# A helical minibinder against a DUF4783 domain

Let's start with a tyrosine. It lies on a strand of our target, a DUF4783 domain-containing protein from a Bacteroidales bacterium, where its ring offers both a packing surface and a hydroxyl for hydrogen bonding. Facing it is a 75-residue minibinder. Every structure and outcome here comes from a structural model, so treat them as plausible predictions that nobody has measured.

Here is the target: MRRSFPFFLFLISFPLFSFGTKDSSLTQINIQKQIKDAFIRGNAQQLSLCFNEVVDVKINGIDATYSRYQAELIVSDFFDKNPPKTFQIEQEGNTSECVTYTIATYTTSANCLFRVYYVIKRTKKTEKLQIYELSITKNKQCQLRK

And here is the starting binder: NDEEVAYLKRRPRRVLRKIRKLAKNPKVRRLYRREMRELRRFIRENRNMSAEDLYQIVLIFLKSILAKMRSKAAQ

Here is the predicted structure of the unmutated complex.
């Protein structure tokens, strides 16, 4: 044998880890589906996978910038107190070429309505679409309890 | 409720004031003009949006503009 160098064996070990989609509309649909699923399940950990490393959070008197992990804890507390029933996206739009907003309605198992607003941006370093802002506001109807 | 709504209406004025102060810096003036033009266009094109939704989205816009301007001013 002309001993073919064993280093060509390293060329075949799993080159498909990052198949990356360049189609931004397919990537946008995927993140929206993940966010919707996280809200429907009340799964703060799943939602936090969509967070930027730093995210602006506005939920029930909290209005500040947090790490991904801190934001997860805040959202977890929200879901614990407000278990999900439905999540419906009402409107999507662009604030700029690289920034989208979403308006949604979150209904709890107690039939309380919350308006949910989030902003998705492409993170320059990773080219990922991530949540940079999340706002959850209670609807007046929740205050009436009937 | 009414107190919460009144507070929320005051938030954009505070953010807008910070934006206007920072816009005196020539490094960010072109960015400021572009971003504010886009915000005004957005408001015109979305007059059918509920006032509460429009308020929240405008607040998001203003906070984003301020963050971009601060980042560029620090360069």
């Amino acid at each position: 044998m002309r001993r073919s160098f064993p280093f060509f064996l390293f060329l075949i070990s799993f080159p498909l880890f990052s198949f990356g989609t360049k189609d931004s509309s397919l990537t946008q649909i995927n993140i929206q589906k993940q966010i919707k699923d996280a809200f429907i399940r009340g799964n703060a950990q799943q939602l936090s996978l969509c967070f930027n490393e730093v995210v602006d959070v506005k939920i029930n008197g909290i209005d500040a910038t947090y790490s991904r992990y801190q934001a997860e804890l805040i959202v977890s507390d929200f879901f614990d107190k407000n278990p999900p029933k439905t999540f419906q996206i009402e409107q999507e739009g662009n604030t700029s070429e690289c920034v989208t907003y979403t308006i949604a309605t979150y209904t709890t198992s107690a039939n309380c309505l919350f308006r949910v607003y989030y902003v998705i941006k492409r993170t320059k370093k990773t080219e990922k679409l991530q949540i940079y802002e999340l706002s959850i506001t209670k609807n007046k109807q929740c205050q009436l309890r009937k | 409720n009414d107190e919460e709504v009144a507070y929320l209406k005051r938030r954009p004025r505070r953010v807008l004031r910070k934006i206007r102060k920072l816009a005196k810096n020539p490094k960010v003036r072109r960015l400021y003009r572009r971003e504010m033009r886009e915000l005004r266009r957005f408001i015109r094109e979305n007059r059918n949006m509920s006032a509460e939704d429009l308020y929240q989205i405008v607040l998001i816009f203003l906070k984003s503009i301020l963050a971009k301007m601060r980042s560029k001013a620090a360069q």

Our tyrosine is the target's Y117, and most contacts with the surrounding strands come from the binder's third helix. Each trial mutates the best design so far, which we call the reference.

## The hydrophobic patch and its edge

Trial 1 is I60H, in the third helix, where the isoleucine rests against the target's V119. In this variant, predicted recognition of the target is far poorer than in the reference. The model cannot settle on a bound arrangement, probably because a polar ring is a poor partner for valine.

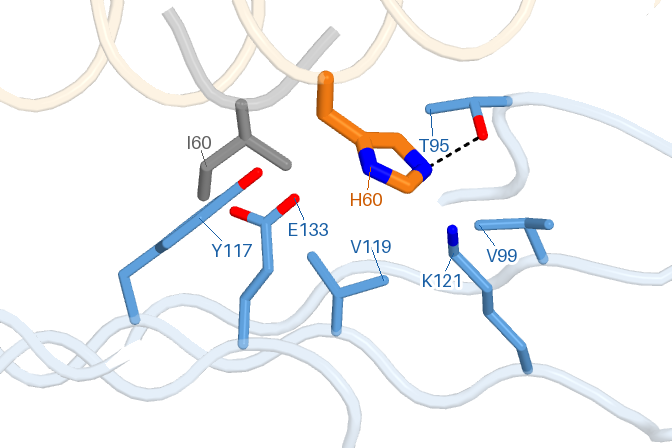
I60H near the target's V99, Y117 and V119, with the old side chain gray, the new one orange and target residues blue. Each close-up shows one of several predicted models, with close polar atoms joined by dashes; the discussion ignores those that don't recur across predictions.

Trial 2, I57V, is one turn back, where the isoleucine lies against the target's Y101 and I103. Predicted binding after this mutation is better than that of the reference, so we keep it. Valine holds the same partners with one carbon fewer, which suggests that the smaller side chain fits more comfortably.

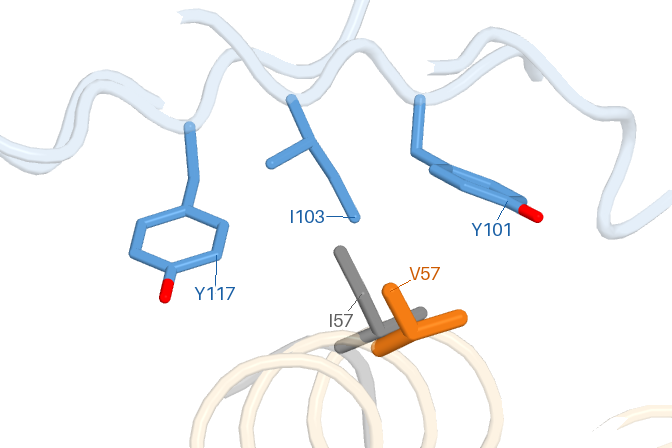
I57V with the target's Y101, I103 and Y117.

Trial 3 is N1D/F61Y. The binder's N1 has no lasting target contact, while F61 leans on the target's T95. Introduced together, these mutations have essentially no effect on predicted binding, and the reference stays. D1 remains free. Y61 keeps T95 and hydrogen-bonds to the backbone of the target's N94, and the binder's S64 bonds to T95. Extra hydrogen bonds need not pay, perhaps because they replace bonds to water.

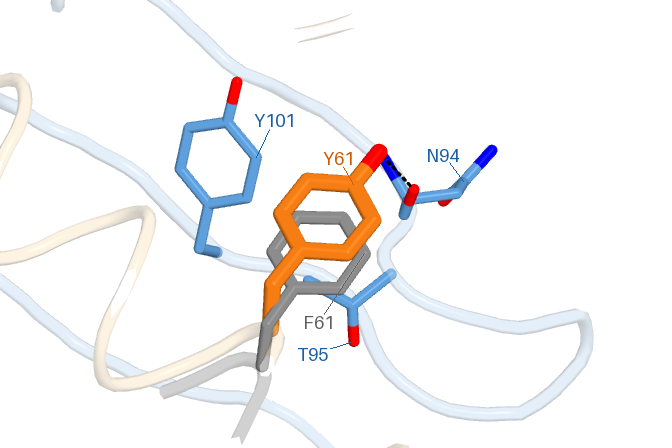
F61Y beside the target's N94, T95 and Y101.

Trial 4, Q56Y/I60K, changes the glutamine lying on the target's Y117 and the isoleucine on its V119. What happens to predicted binding is that it drops steeply. No reliable complex emerges. A charge against valine could be costly, and so could a bulky ring at 56, but we cannot separate them.

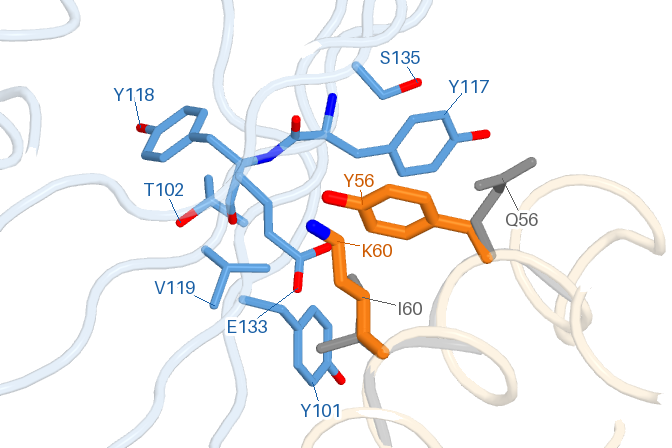
Q56Y/I60K laid onto the earlier design's pose, near the target's Y101, Y117, V119 and E133.

Trial 5, F61L, returns to the ring beside the target's T95. Predicted affinity stands below that of the reference. Leucine still reaches T95, and the binder's K68 gains a hydrogen bond to the target's S96. Presumably a broad aromatic face covers this spot better than leucine does.

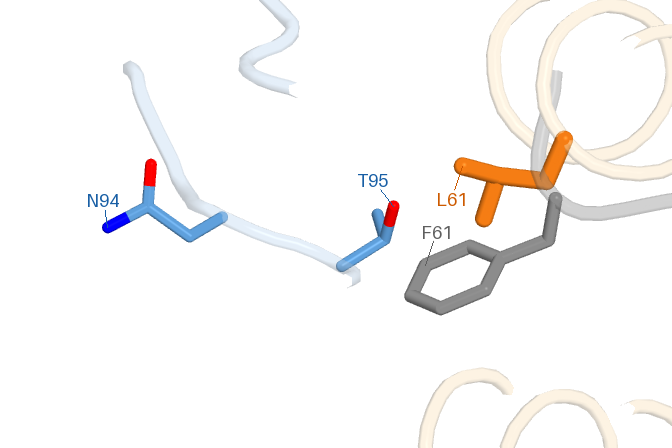
F61L next to the target's N94 and T95.

## Around Y117 and R115

Trial 6 is Q56L, changing only the glutamine against the target's Y117. Here, modelled recognition is much poorer than in the reference. The binder's placement becomes uncertain. Leucine's branched end may sit badly where a slimmer chain lay along the ring.

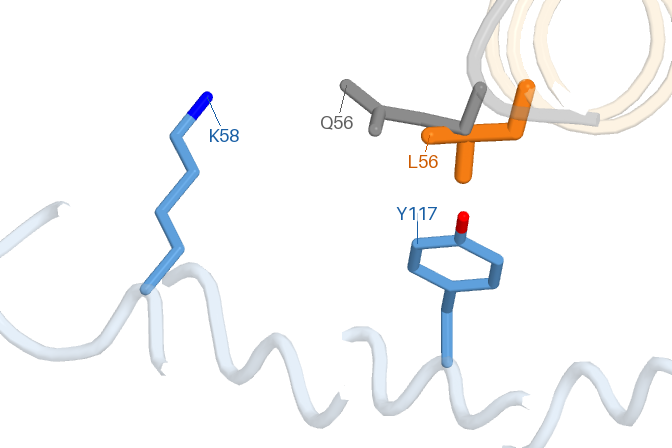
Q56L with the target's Y117 and K58.

Trial 7 is D53N. This third-helix aspartate forms a salt bridge with the target's R115, hydrogen-bonds to Y117 and touches I103. Predicted binding is far worse than that of the reference, and we get no dependable docking. Asparagine is nearly the same shape but neutral, so the charge facing R115 is probably what matters.

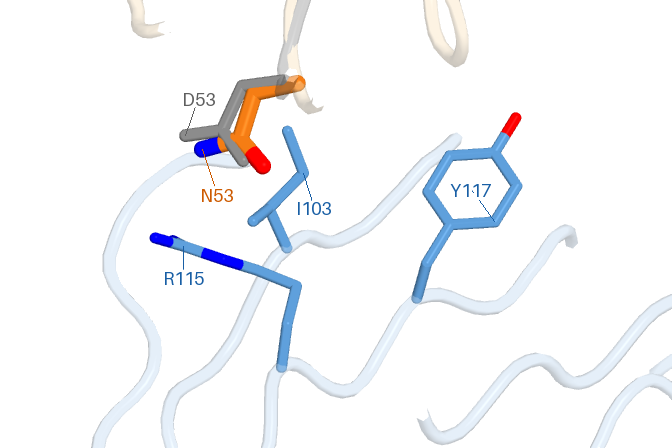
D53N among the target's I103, R115 and Y117.

## The T95 and S96 edge

Trial 8 is S64D, further along the helix, where serine only grazes the target's T95 and S96. Introduced into this binder, it greatly improves predicted binding, and we carry it forward with V57. Aspartate hydrogen-bonds to both residues and nestles against T95 and the target's V99. Its short carboxylate seems well placed to accept bonds from this hydroxyl-rich edge.

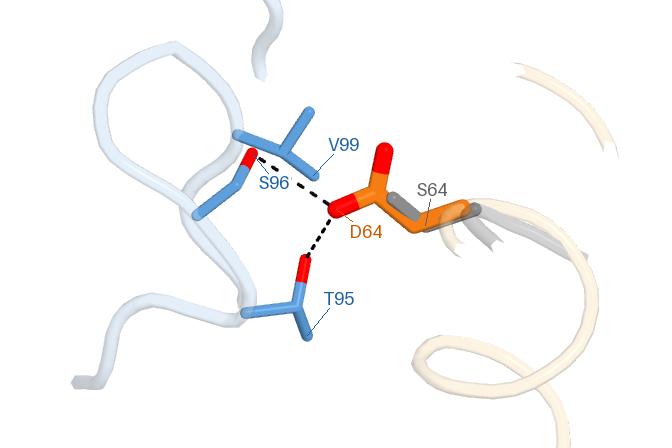
S64D facing the target's T95, S96 and V99.

Trial 9, D64Q, replaces that same aspartate, with its bonds to T95 and S96. Computed binding goes down sharply. Glutamine retains only V99, and the binder's I60 loses its contact with the target's Y101. The longer, neutral side chain apparently cannot reproduce the hydrogen-bond geometry, and may nudge the helix.

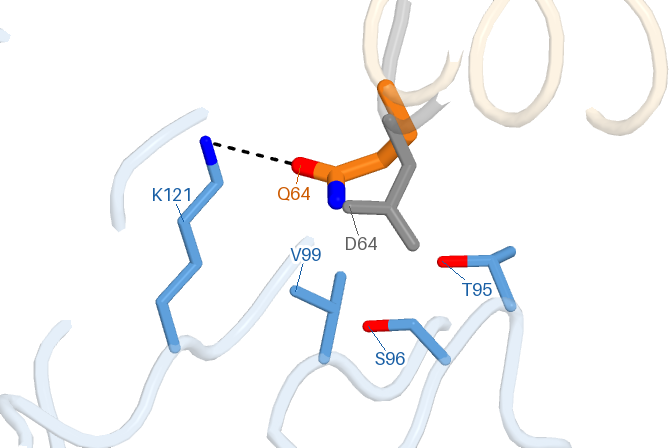
D64Q with the target's T95, S96 and V99.

## Across the site and out to its rim

Trial 10, D53K/F61E, alters the binder's partner for the target's R115, Y117 and I103, along with its ring on T95. Predicted affinity stands far below that of the reference. The model finds no convincing complex. Lysine would face a like charge in R115, and glutamate gives up the aromatic surface; either could be responsible.

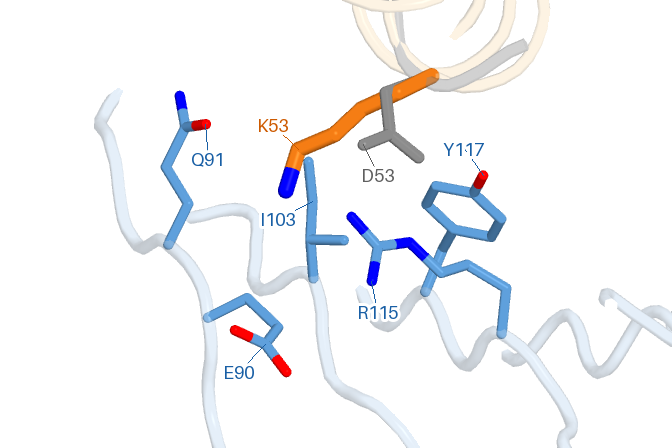
D53K laid onto the earlier design's pose, near the target's I103, R115 and Y117.

Trial 11 is E38K, in the second helix, at a glutamate with no persistent target contact. Predicted recognition is about equal to that of the reference, which we retain. The lysine just brushes the target's T95, and the binder's R11 comes near the target's K58, another positive charge. Position 38 seems too peripheral for its charge to count.

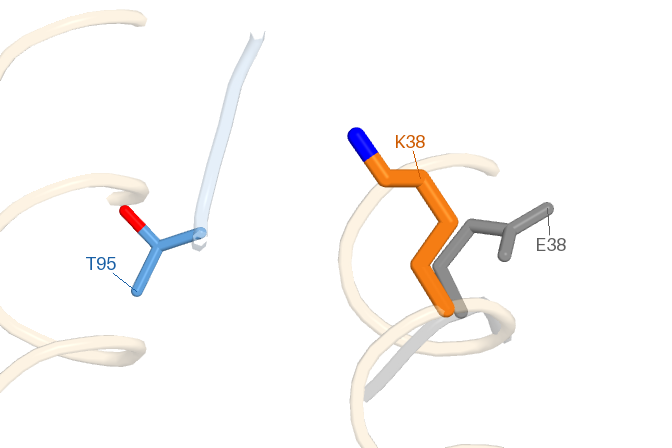
E38K near the target's T95.

Trial 12 is L54F/K68Q, both in the third helix. L54 makes no regular contact, and K68 skims the target's T95 and S96. Predicted binding is better than that of the reference, so both mutations stay. F54 still lacks a steady partner, and Q68 only skims S96.

Elsewhere, the binder's E4 gains a salt bridge to the target's K140, its K63 settles against the target's E133, and its R11 approaches the like-charged K58. A subtle repositioning is possible, but the mutated residues' contacts don't explain the gain, and neither mutation can take the credit alone.

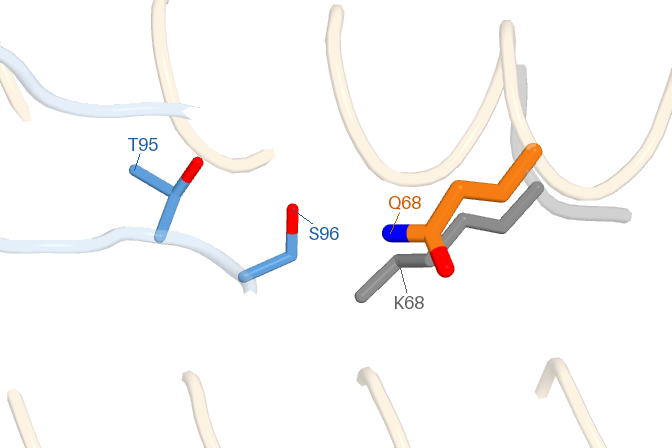
K68Q beside the target's T95 and S96.

Trial 13, E4D, shortens the first-helix glutamate that pairs with the target's K140. The mutation has no appreciable effect on predicted binding, and we keep E4. Aspartate loses the salt bridge, so that pairing probably contributes little.

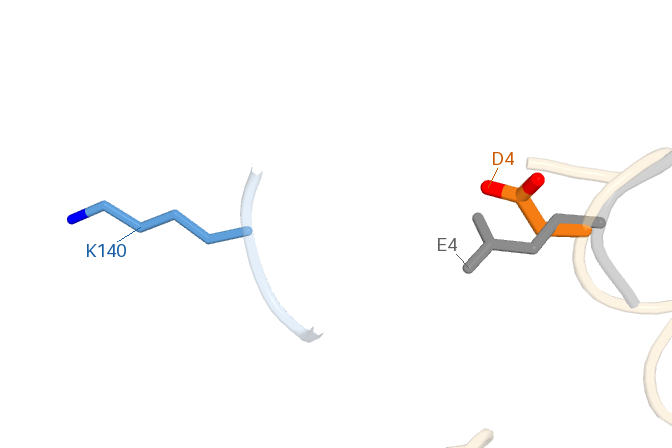
E4D and the target's K140.

## Back along the third helix

Trial 14 is Q56M, again at the glutamine on the target's Y117. Predicted binding stays put, and so does the reference. Methionine maintains the contact with the ring. Remember leucine here: taken together, they suggest that a long, flexible chain matters more than polarity.

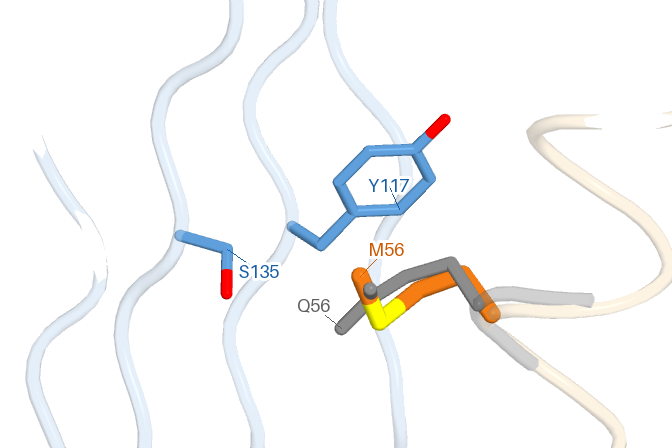
Q56M with the target's Y117 and S135.

Trial 15, E52Q, neutralizes a glutamate that hydrogen-bonds to the target's T137. Expected affinity stands roughly level with that of the reference, so E52 remains. Glutamine bonds to Y117 instead, apparently an even trade. Compare the neighboring D53, where the same acid-to-amide step costs so much in the model.

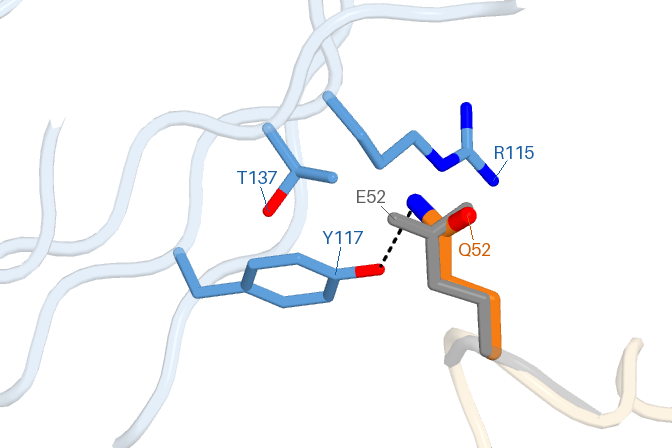
E52Q near the target's R115, Y117 and T137.

Trial 16 is D64Y, at the aspartate that bonds to the target's T95 and S96 and touches V99. Predicted recognition is poorer than in the reference. Tyrosine keeps only V99. The binder's N46 gains a hydrogen bond to the target's Q91, but its E52 lets go of T137 and its K63 no longer lies against E133. As with glutamine, losing aspartate's hydrogen bonds is the likely cost, though the contacts don't say why the bulkier tyrosine suffers less.

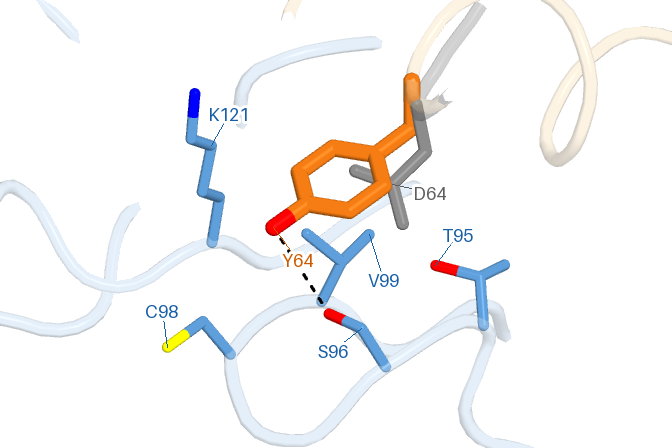
D64Y with the target's T95, S96 and V99.

## The whole interface

The best design is the one from trial 12, carrying L54F/I57V/S64D/K68Q: NDEEVAYLKRRPRRVLRKIRKLAKNPKVRRLYRREMRELRRFIRENRNMSAEDFYQVVLIFLKDILAQMRSKAAQ

Its interface is modelled with confidence, and its predicted binding is far better than the starting binder's.

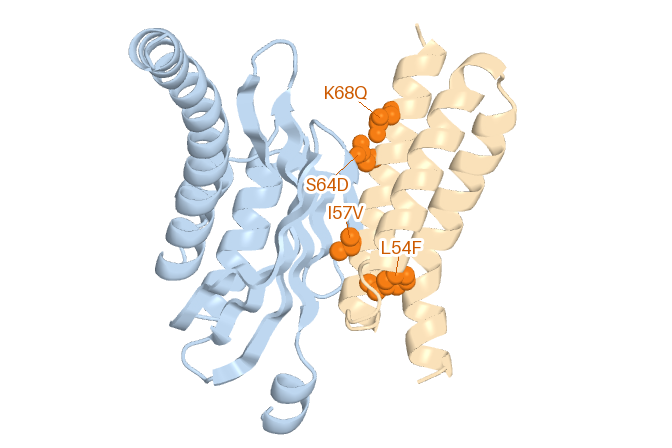
The final complex, with the target pale blue, the binder pale orange and side chains that differ from the start as orange spheres.

So what does this target want? The predictions favor a helix across its strands with a short acid at each end of the contact: binder D53 for the target's R115 and Y117, and binder D64 for its T95 and S96. Between them, they favor valine at 57 against Y101 and I103, and isoleucine at 60 against Y101 and V119. Binder position 56 suits flexible glutamine or methionine along Y117, and 61 suits an aromatic ring by T95. The binder's K63 pairs with the target's D56 and E133, though no trial mutates it. F54 and Q68 are favored as a pair, while binder positions 4, 38 and 52 tolerate the changes tried.

In the model, the things to avoid are losing the charge at 53, swapping aspartate at 64 for a longer neutral residue, putting histidine at 60, and placing leucine at 56 or 61.